Researcher: The target is a winged helix-turn-helix from Bacillota: MHGDFKFNLMRMNLLKLGEKENIKLNNLDGFFEDKGISDVSSKEIKAQLEHLAKENYLSEKSDNEYELTGEGKKELAEVKTAIKKF
The starting design is a nanobody: QVQLVESGGGLVQPGGRLRLSCAASGFTSFLIRRQWYRQSPGTERELVAAISIFDGRTDYGDSVKGRFTISRDNAKTTVYLEMNSLKPEDTATYYCSATFFLSQYWGRGTQVTVSS
How does it sit?

Modeller: It lies against a largely helical surface. Numbering sequentially along each chain, the binder's F30 in CDR1 and F101 in CDR3 flank the target's N8 and M12. Binder F27 and F100 cover target V79 and A82, while binder R33 forms a salt bridge with target D4. Every structure and binding effect here is computed, and none is measured.

Researcher: The first round combines S29->N and I32->V in CDR1 with S52->T in CDR2. S29 hydrogen-bonds to target E75, I32 rests on D4, F7 and N8, and S52 hydrogen-bonds to D4. How does the variant bind?

Modeller: More weakly than the start, by prediction. No reliable pose emerges, so the contacts cannot say which substitution is responsible.

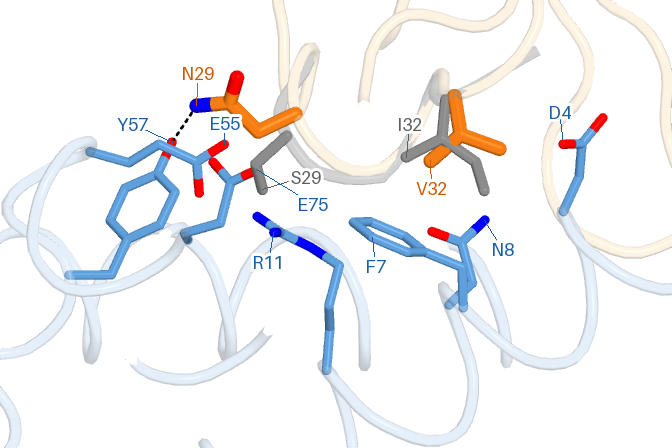
S29->N and I32->V near target D4, F7, N8 and E75, with old side chains gray, new ones orange and target residues blue. The close-ups each come from a single predicted structure, whose polar contacts are dashed; the discussion ignores those that don't recur across predictions.

Researcher: Would I32->R, F100->E and Y105->I leave binding unaffected? In CDR3, F100 contacts target V79, A82, I83 and F86, and Y105 contacts F86.

Modeller: No, predicted binding drops sharply, with no dependable pose. A charged glutamate probably suits that hydrophobic patch poorly, though it is not tested alone.

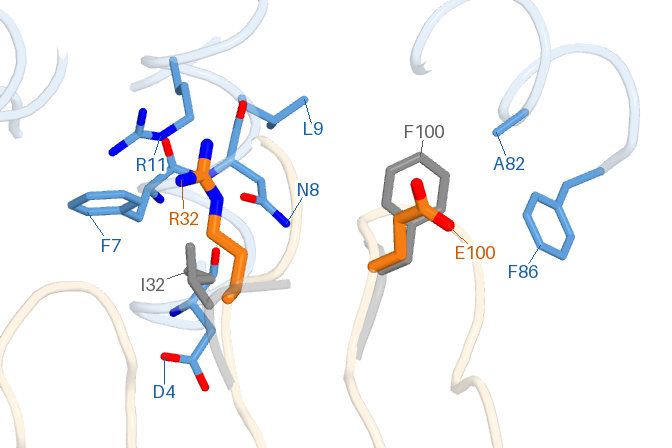
I32->R and F100->E, laid onto the earlier pose, near target D4, F7, A82 and F86.

Researcher: Which way does affinity move with F101->M and L102->K? F101 nestles among target F5, N8, L9, M12 and I83, and L102 touches F5.

Modeller: Downward, in the prediction, and the placement is uncertain. Losing the ring or adding a charge beside F5 could each be costly.

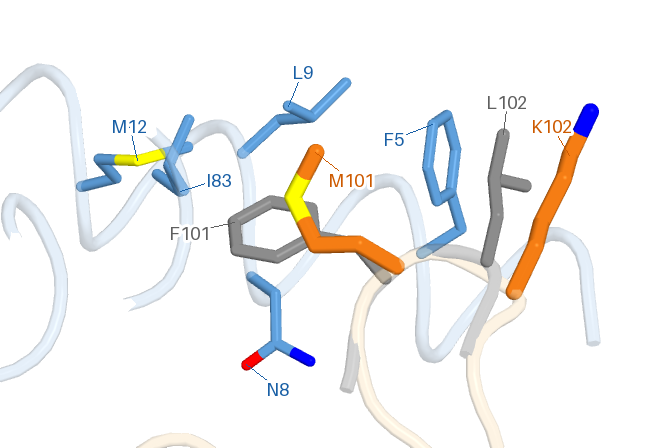
F101->M and L102->K near target F5, L9, M12 and I83.

Researcher: How does I32->M with S103->D compare? I32 lies on target D4, F7 and N8, and S103, in CDR3, against F86.

Modeller: It is predicted to bind far more weakly, without a settled pose. Aspartate may be unwelcome beside a phenyl ring, but methionine could share the blame.

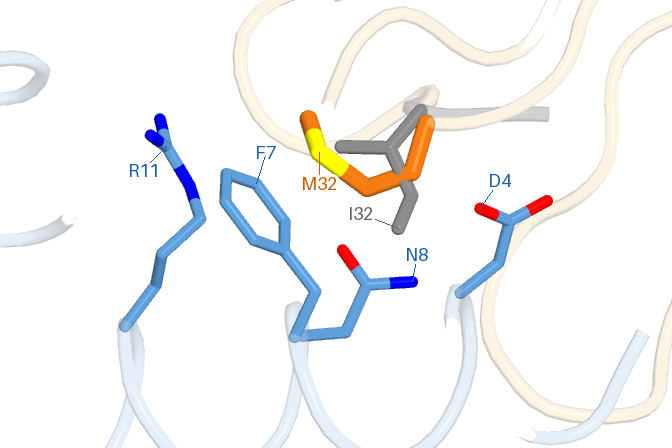
I32->M near target D4, F7, N8 and R11.

Researcher: Is binding indifferent to G26->A with F101->G? G26, in CDR1, has no lasting target contact, while F101 fills the hollow by target L9 and M12.

Modeller: No, computed binding falls steeply and the pose is unresolved. Emptying that hollow is the likelier cause, although the substitutions come together.

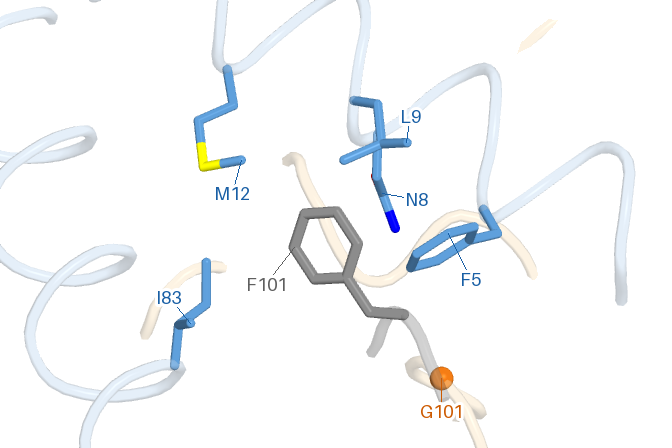
F101->G near target F5, L9, M12 and I83.

Researcher: Where does F30->M take affinity? F30 contacts target N8, R11, M12, L15 and V79, and its backbone hydrogen-bonds to N8.

Modeller: Far downward, as modelled, with no trustworthy pose. Methionine is hydrophobic too, so the site may need a broad, rigid ring.

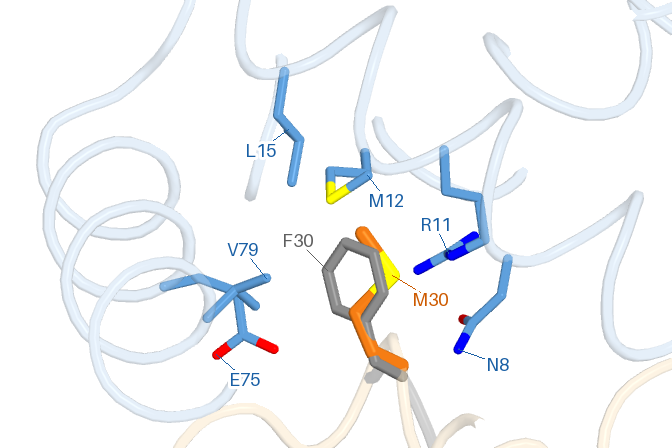
F30->M near target N8, R11, M12, L15 and V79.

Researcher: And how does F30->N bind, with an amide in that same pocket?

Modeller: Much more weakly than the start is the prediction, again without a clear pose. A small polar group probably cannot cover target M12, L15 and V79.

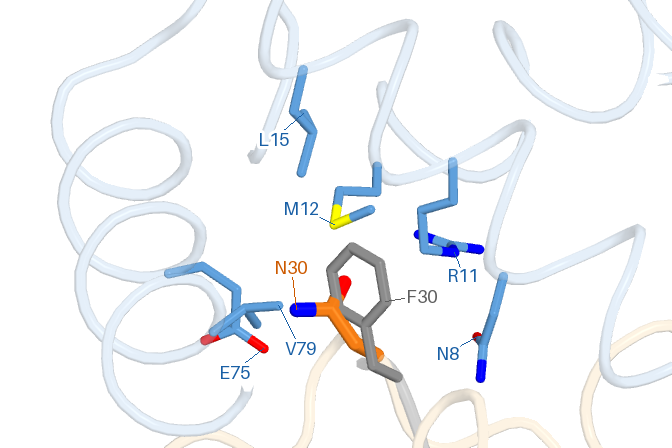
F30->N, laid onto the earlier pose, near target M12, L15 and V79.

Researcher: Would F30->W, with a larger ring there, leave binding unchanged?

Modeller: No, predicted binding rises, and this becomes the incumbent. W30 keeps the old contacts and also touches and hydrogen-bonds to target E75. Binder S29 trades E75 for a hydrogen bond to Y57, and F101 reaches V79. The indole seems to suit a hydrophobic pocket with an acid at its rim, offering both a wide face and an NH donor.

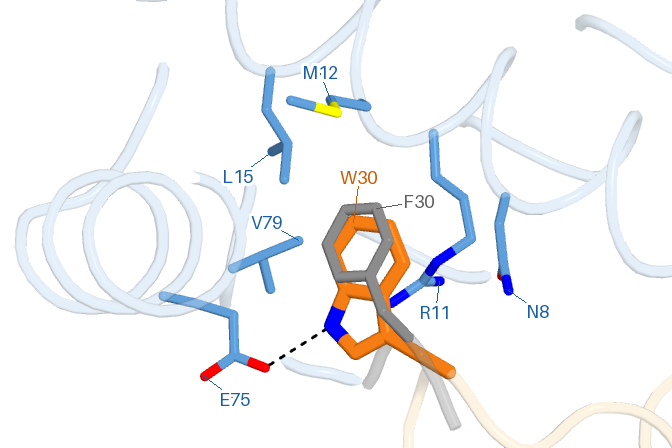
F30->W near target N8, M12, L15, E75 and V79.

Researcher: Which way does affinity go with S29->D, replacing the serine now bonded to target Y57?

Modeller: Steeply downward in the prediction, with no credible pose. The target's nearby E55 and E75 may repel the added negative charge.

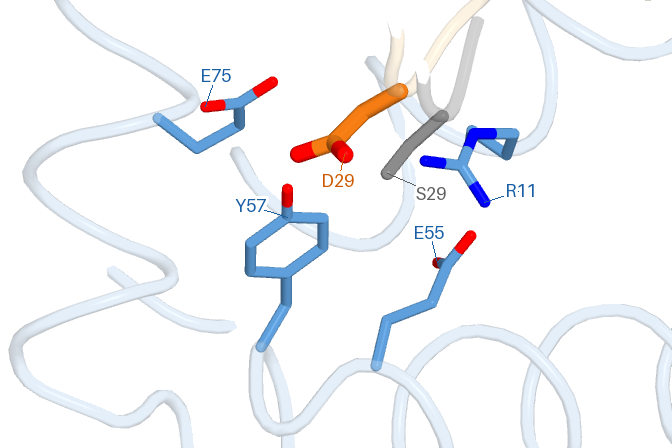
S29->D, laid onto the earlier pose, near target R11, E55, Y57 and E75.

Researcher: How does F27->L with F54->Y and S103->W compare? F27 covers target E78, V79 and A82. F54, in CDR2, meets F7, A47 and H51, and S103 only grazes F86.

Modeller: It is predicted to bind more tightly, and all three substitutions enter the incumbent. L27 retains E78 and V79. Y54 keeps F7 and H51 and hydrogen-bonds to E55, while W103 spreads over I83 and F86. The added hydroxyl and hydrophobic coverage may both help, but neither is isolated.

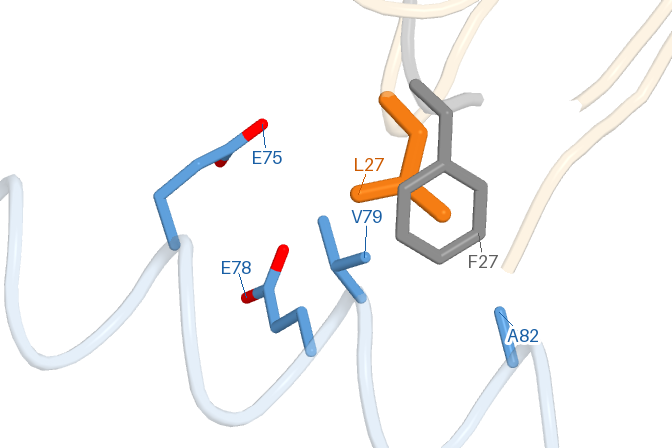
F27->L near target E75, E78, V79 and A82.

Researcher: Would L27->N with F100->L leave binding intact? L27 touches target E78 and V79, and F100 touches A82, I83 and F86.

Modeller: No, predicted binding drops heavily, and no firm pose appears. Both substitutions remove hydrophobic surface facing the same helix, which may explain it.

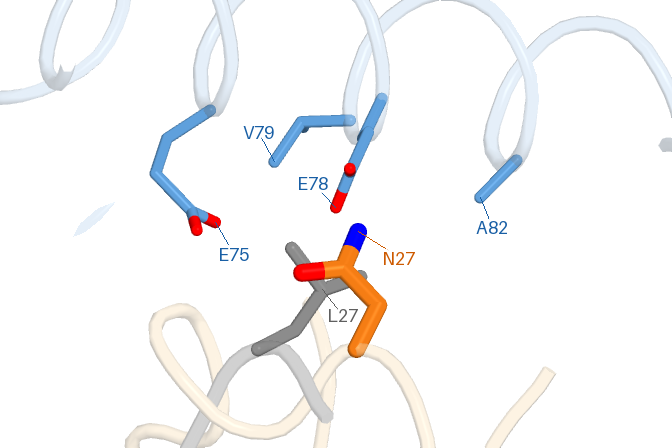
L27->N near target E78, V79 and A82.

Researcher: Where does affinity move with L27->Q alone, at that spot on E78 and V79?

Modeller: Far downward, by prediction. Q27 keeps both contacts and even hydrogen-bonds to E78, so the contacts do not explain the loss. Perhaps the bond fails to repay stripping water from an amide beside V79.

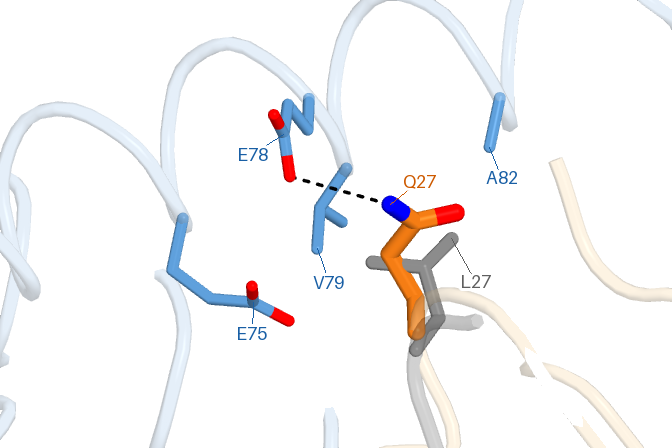
L27->Q near target E78, V79 and A82.

Researcher: How does L27->V with S52->A and F100->W bind? L27 and F100 adjoin the helix carrying target V79 and A82, and S52 now just brushes D4.

Modeller: Far more weakly than the incumbent, as computed, and its placement is unclear. Valine may be too short or tryptophan too bulky, but the effects cannot be separated.

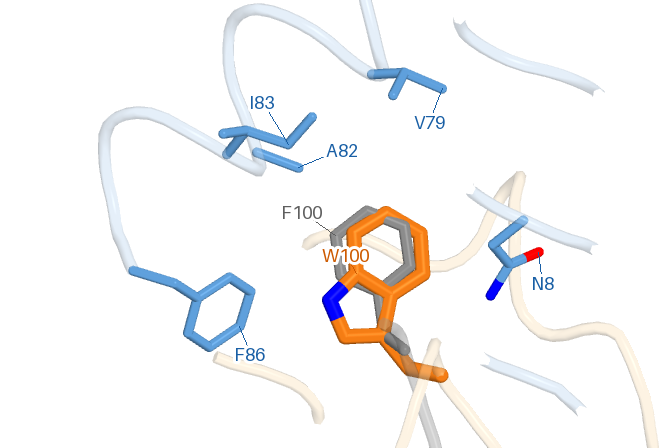
F100->W near target V79, A82, I83 and F86.

Researcher: Is binding unaffected by L27->M with S29->G? L27 still lies on target E78 and V79, and S29 now hydrogen-bonds to R11.

Modeller: No, predicted binding rises, and the pair is carried forward. M27 reaches A82 as well, while G29 only skims F7, R11 and E55. Binder F100 regains V79, and Y54 loses its bond to E55. Methionine's reach or glycine's flexibility could be letting the loop settle better.

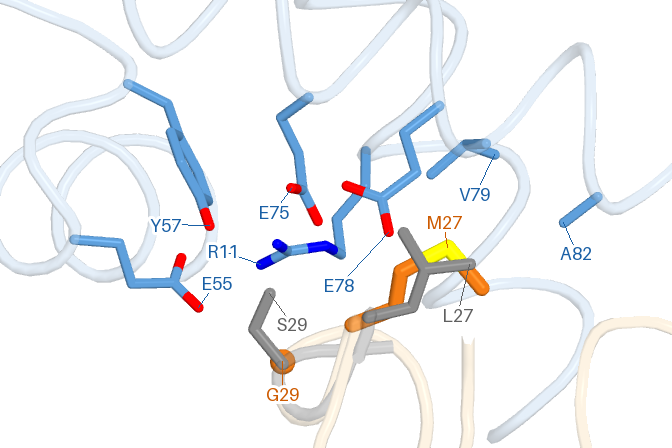
L27->M and S29->G near target R11, E55, E78, V79 and A82.

Researcher: Which way does affinity move on reverting with W30->F? W30 occupies the pocket by target M12 and L15 and bonds to E75.

Modeller: Downward, in the prediction. F30 touches the same residues but lacks the side-chain bond to E75. Binder F101 loses V79 and I83, and W103 loses I83. New backbone bonds from M27 to E78 and G29 to E75 apparently do not compensate, which supports a role for the indole.

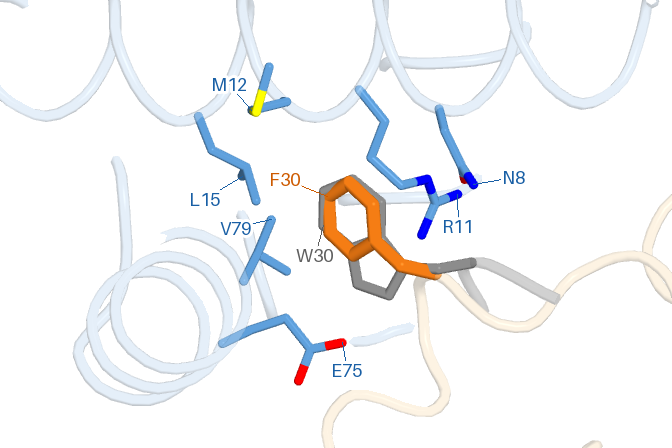
W30->F near target M12, L15, E75 and V79.

Researcher: How does G29->Y with F101->L compare? G29 makes little contact, while F101 touches target F5, N8, L9, M12, V79 and I83.

Modeller: It is predicted to bind far more weakly. Y29 meets E55 and Y57, but L101 keeps only F5, N8 and L9. Binder F100 shifts toward N8, losing A82 and F86, and R33 leaves D4. Lost hydrophobic packing is a plausible cause.

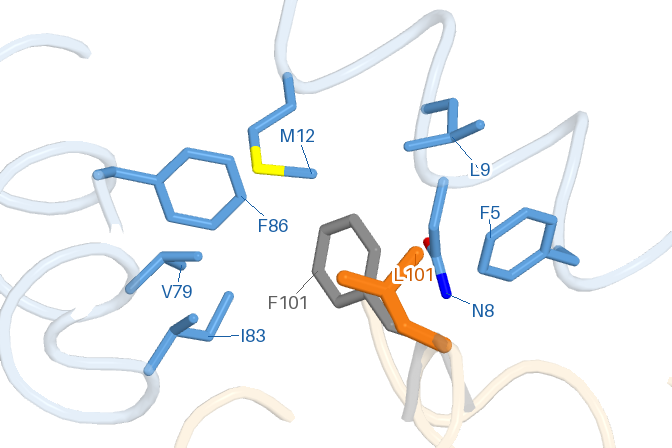
F101->L near target F5, L9, M12, V79 and I83.

Researcher: Would F101->L alone, in that same hollow, leave binding unaffected?

Modeller: No, predicted binding again drops sharply. L101 loses M12, V79 and I83, and F100 shifts as before, so the damage does not require Y29. Leucine seems too small to bridge the two target helices.

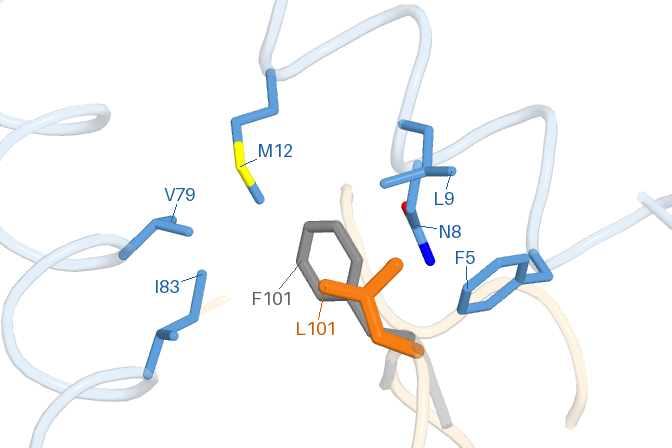
F101->L near target F5, N8, M12, V79 and I83.

Researcher: Where does affinity go with G29->Q and W103->L? G29 sits lightly by target R11 and E55, and W103 covers I83 and F86.

Modeller: Far downward, as modelled. Q29 touches E55 and Y57, and Y54 recovers its bond to E55, but L103 loses I83 and F101 loses V79. Thinner CDR3 packing or crowding at position 29 could be responsible.

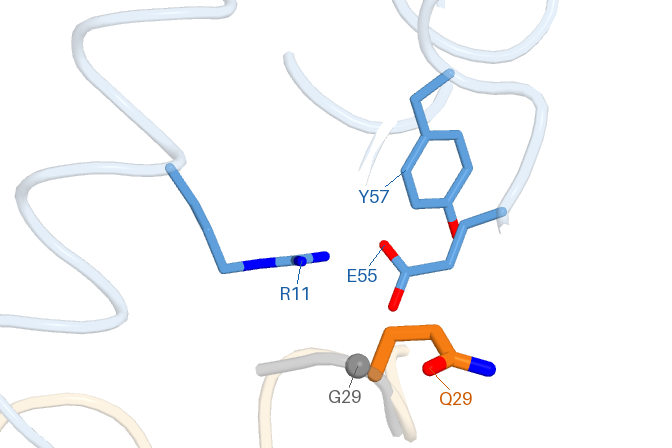
G29->Q near target R11, E55 and Y57.

Researcher: How does T99->Q bind? T99, in CDR3, has only glancing contact with target D4 and N8.

Modeller: Far more weakly than the incumbent, by prediction. Q99 just grazes H2 and D4, which does not explain so large a loss. Threonine may help shape the loop.

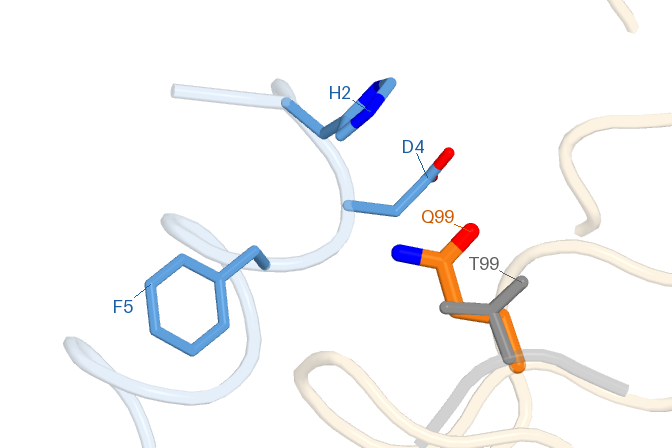
T99->Q near target H2, D4 and F5.

Researcher: Which design is best overall?

Modeller: The one carrying F27->M, S29->G, F30->W, F54->Y and S103->W. It has a confidently modelled interface and is predicted to bind far better than the start.
Its sequence is: QVQLVESGGGLVQPGGRLRLSCAASGMTGWLIRRQWYRQSPGTERELVAAISIYDGRTDYGDSVKGRFTISRDNAKTTVYLEMNSLKPEDTATYYCSATFFLWQYWGRGTQVTVSS

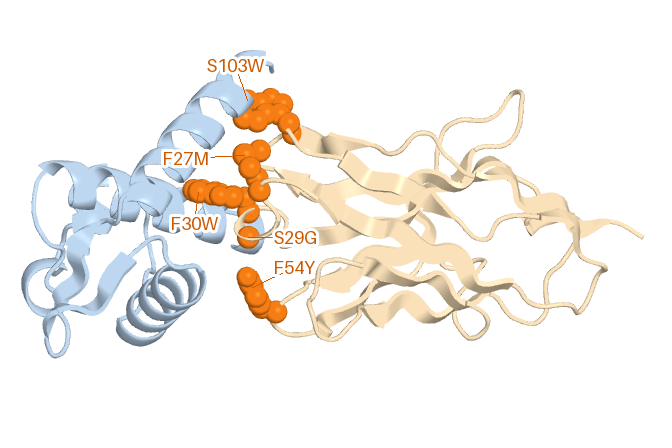
The final complex, with the target pale blue, the binder pale orange and side chains that differ from the start as orange spheres.

Researcher: What does this target want from a binder?

Modeller: The predictions favor broad aromatic coverage of its helices. The clearest preferences are binder W30, which covers target M12, L15 and V79 and bonds to E75, and F101, which spans from F5 and M12 to I83. Position 27 appears to want a hydrophobic side chain over V79, such as methionine. F100 and W103 cover I83 and F86, Y54 meets F7 and H51, and G29 stays compact, though their evidence comes from combined substitutions.

The predictions disfavor smaller side chains at 30 and 101, aspartate at 29, and glutamine at 27 or 99. An extra hydrogen bond seems a poor trade for hydrophobic fit.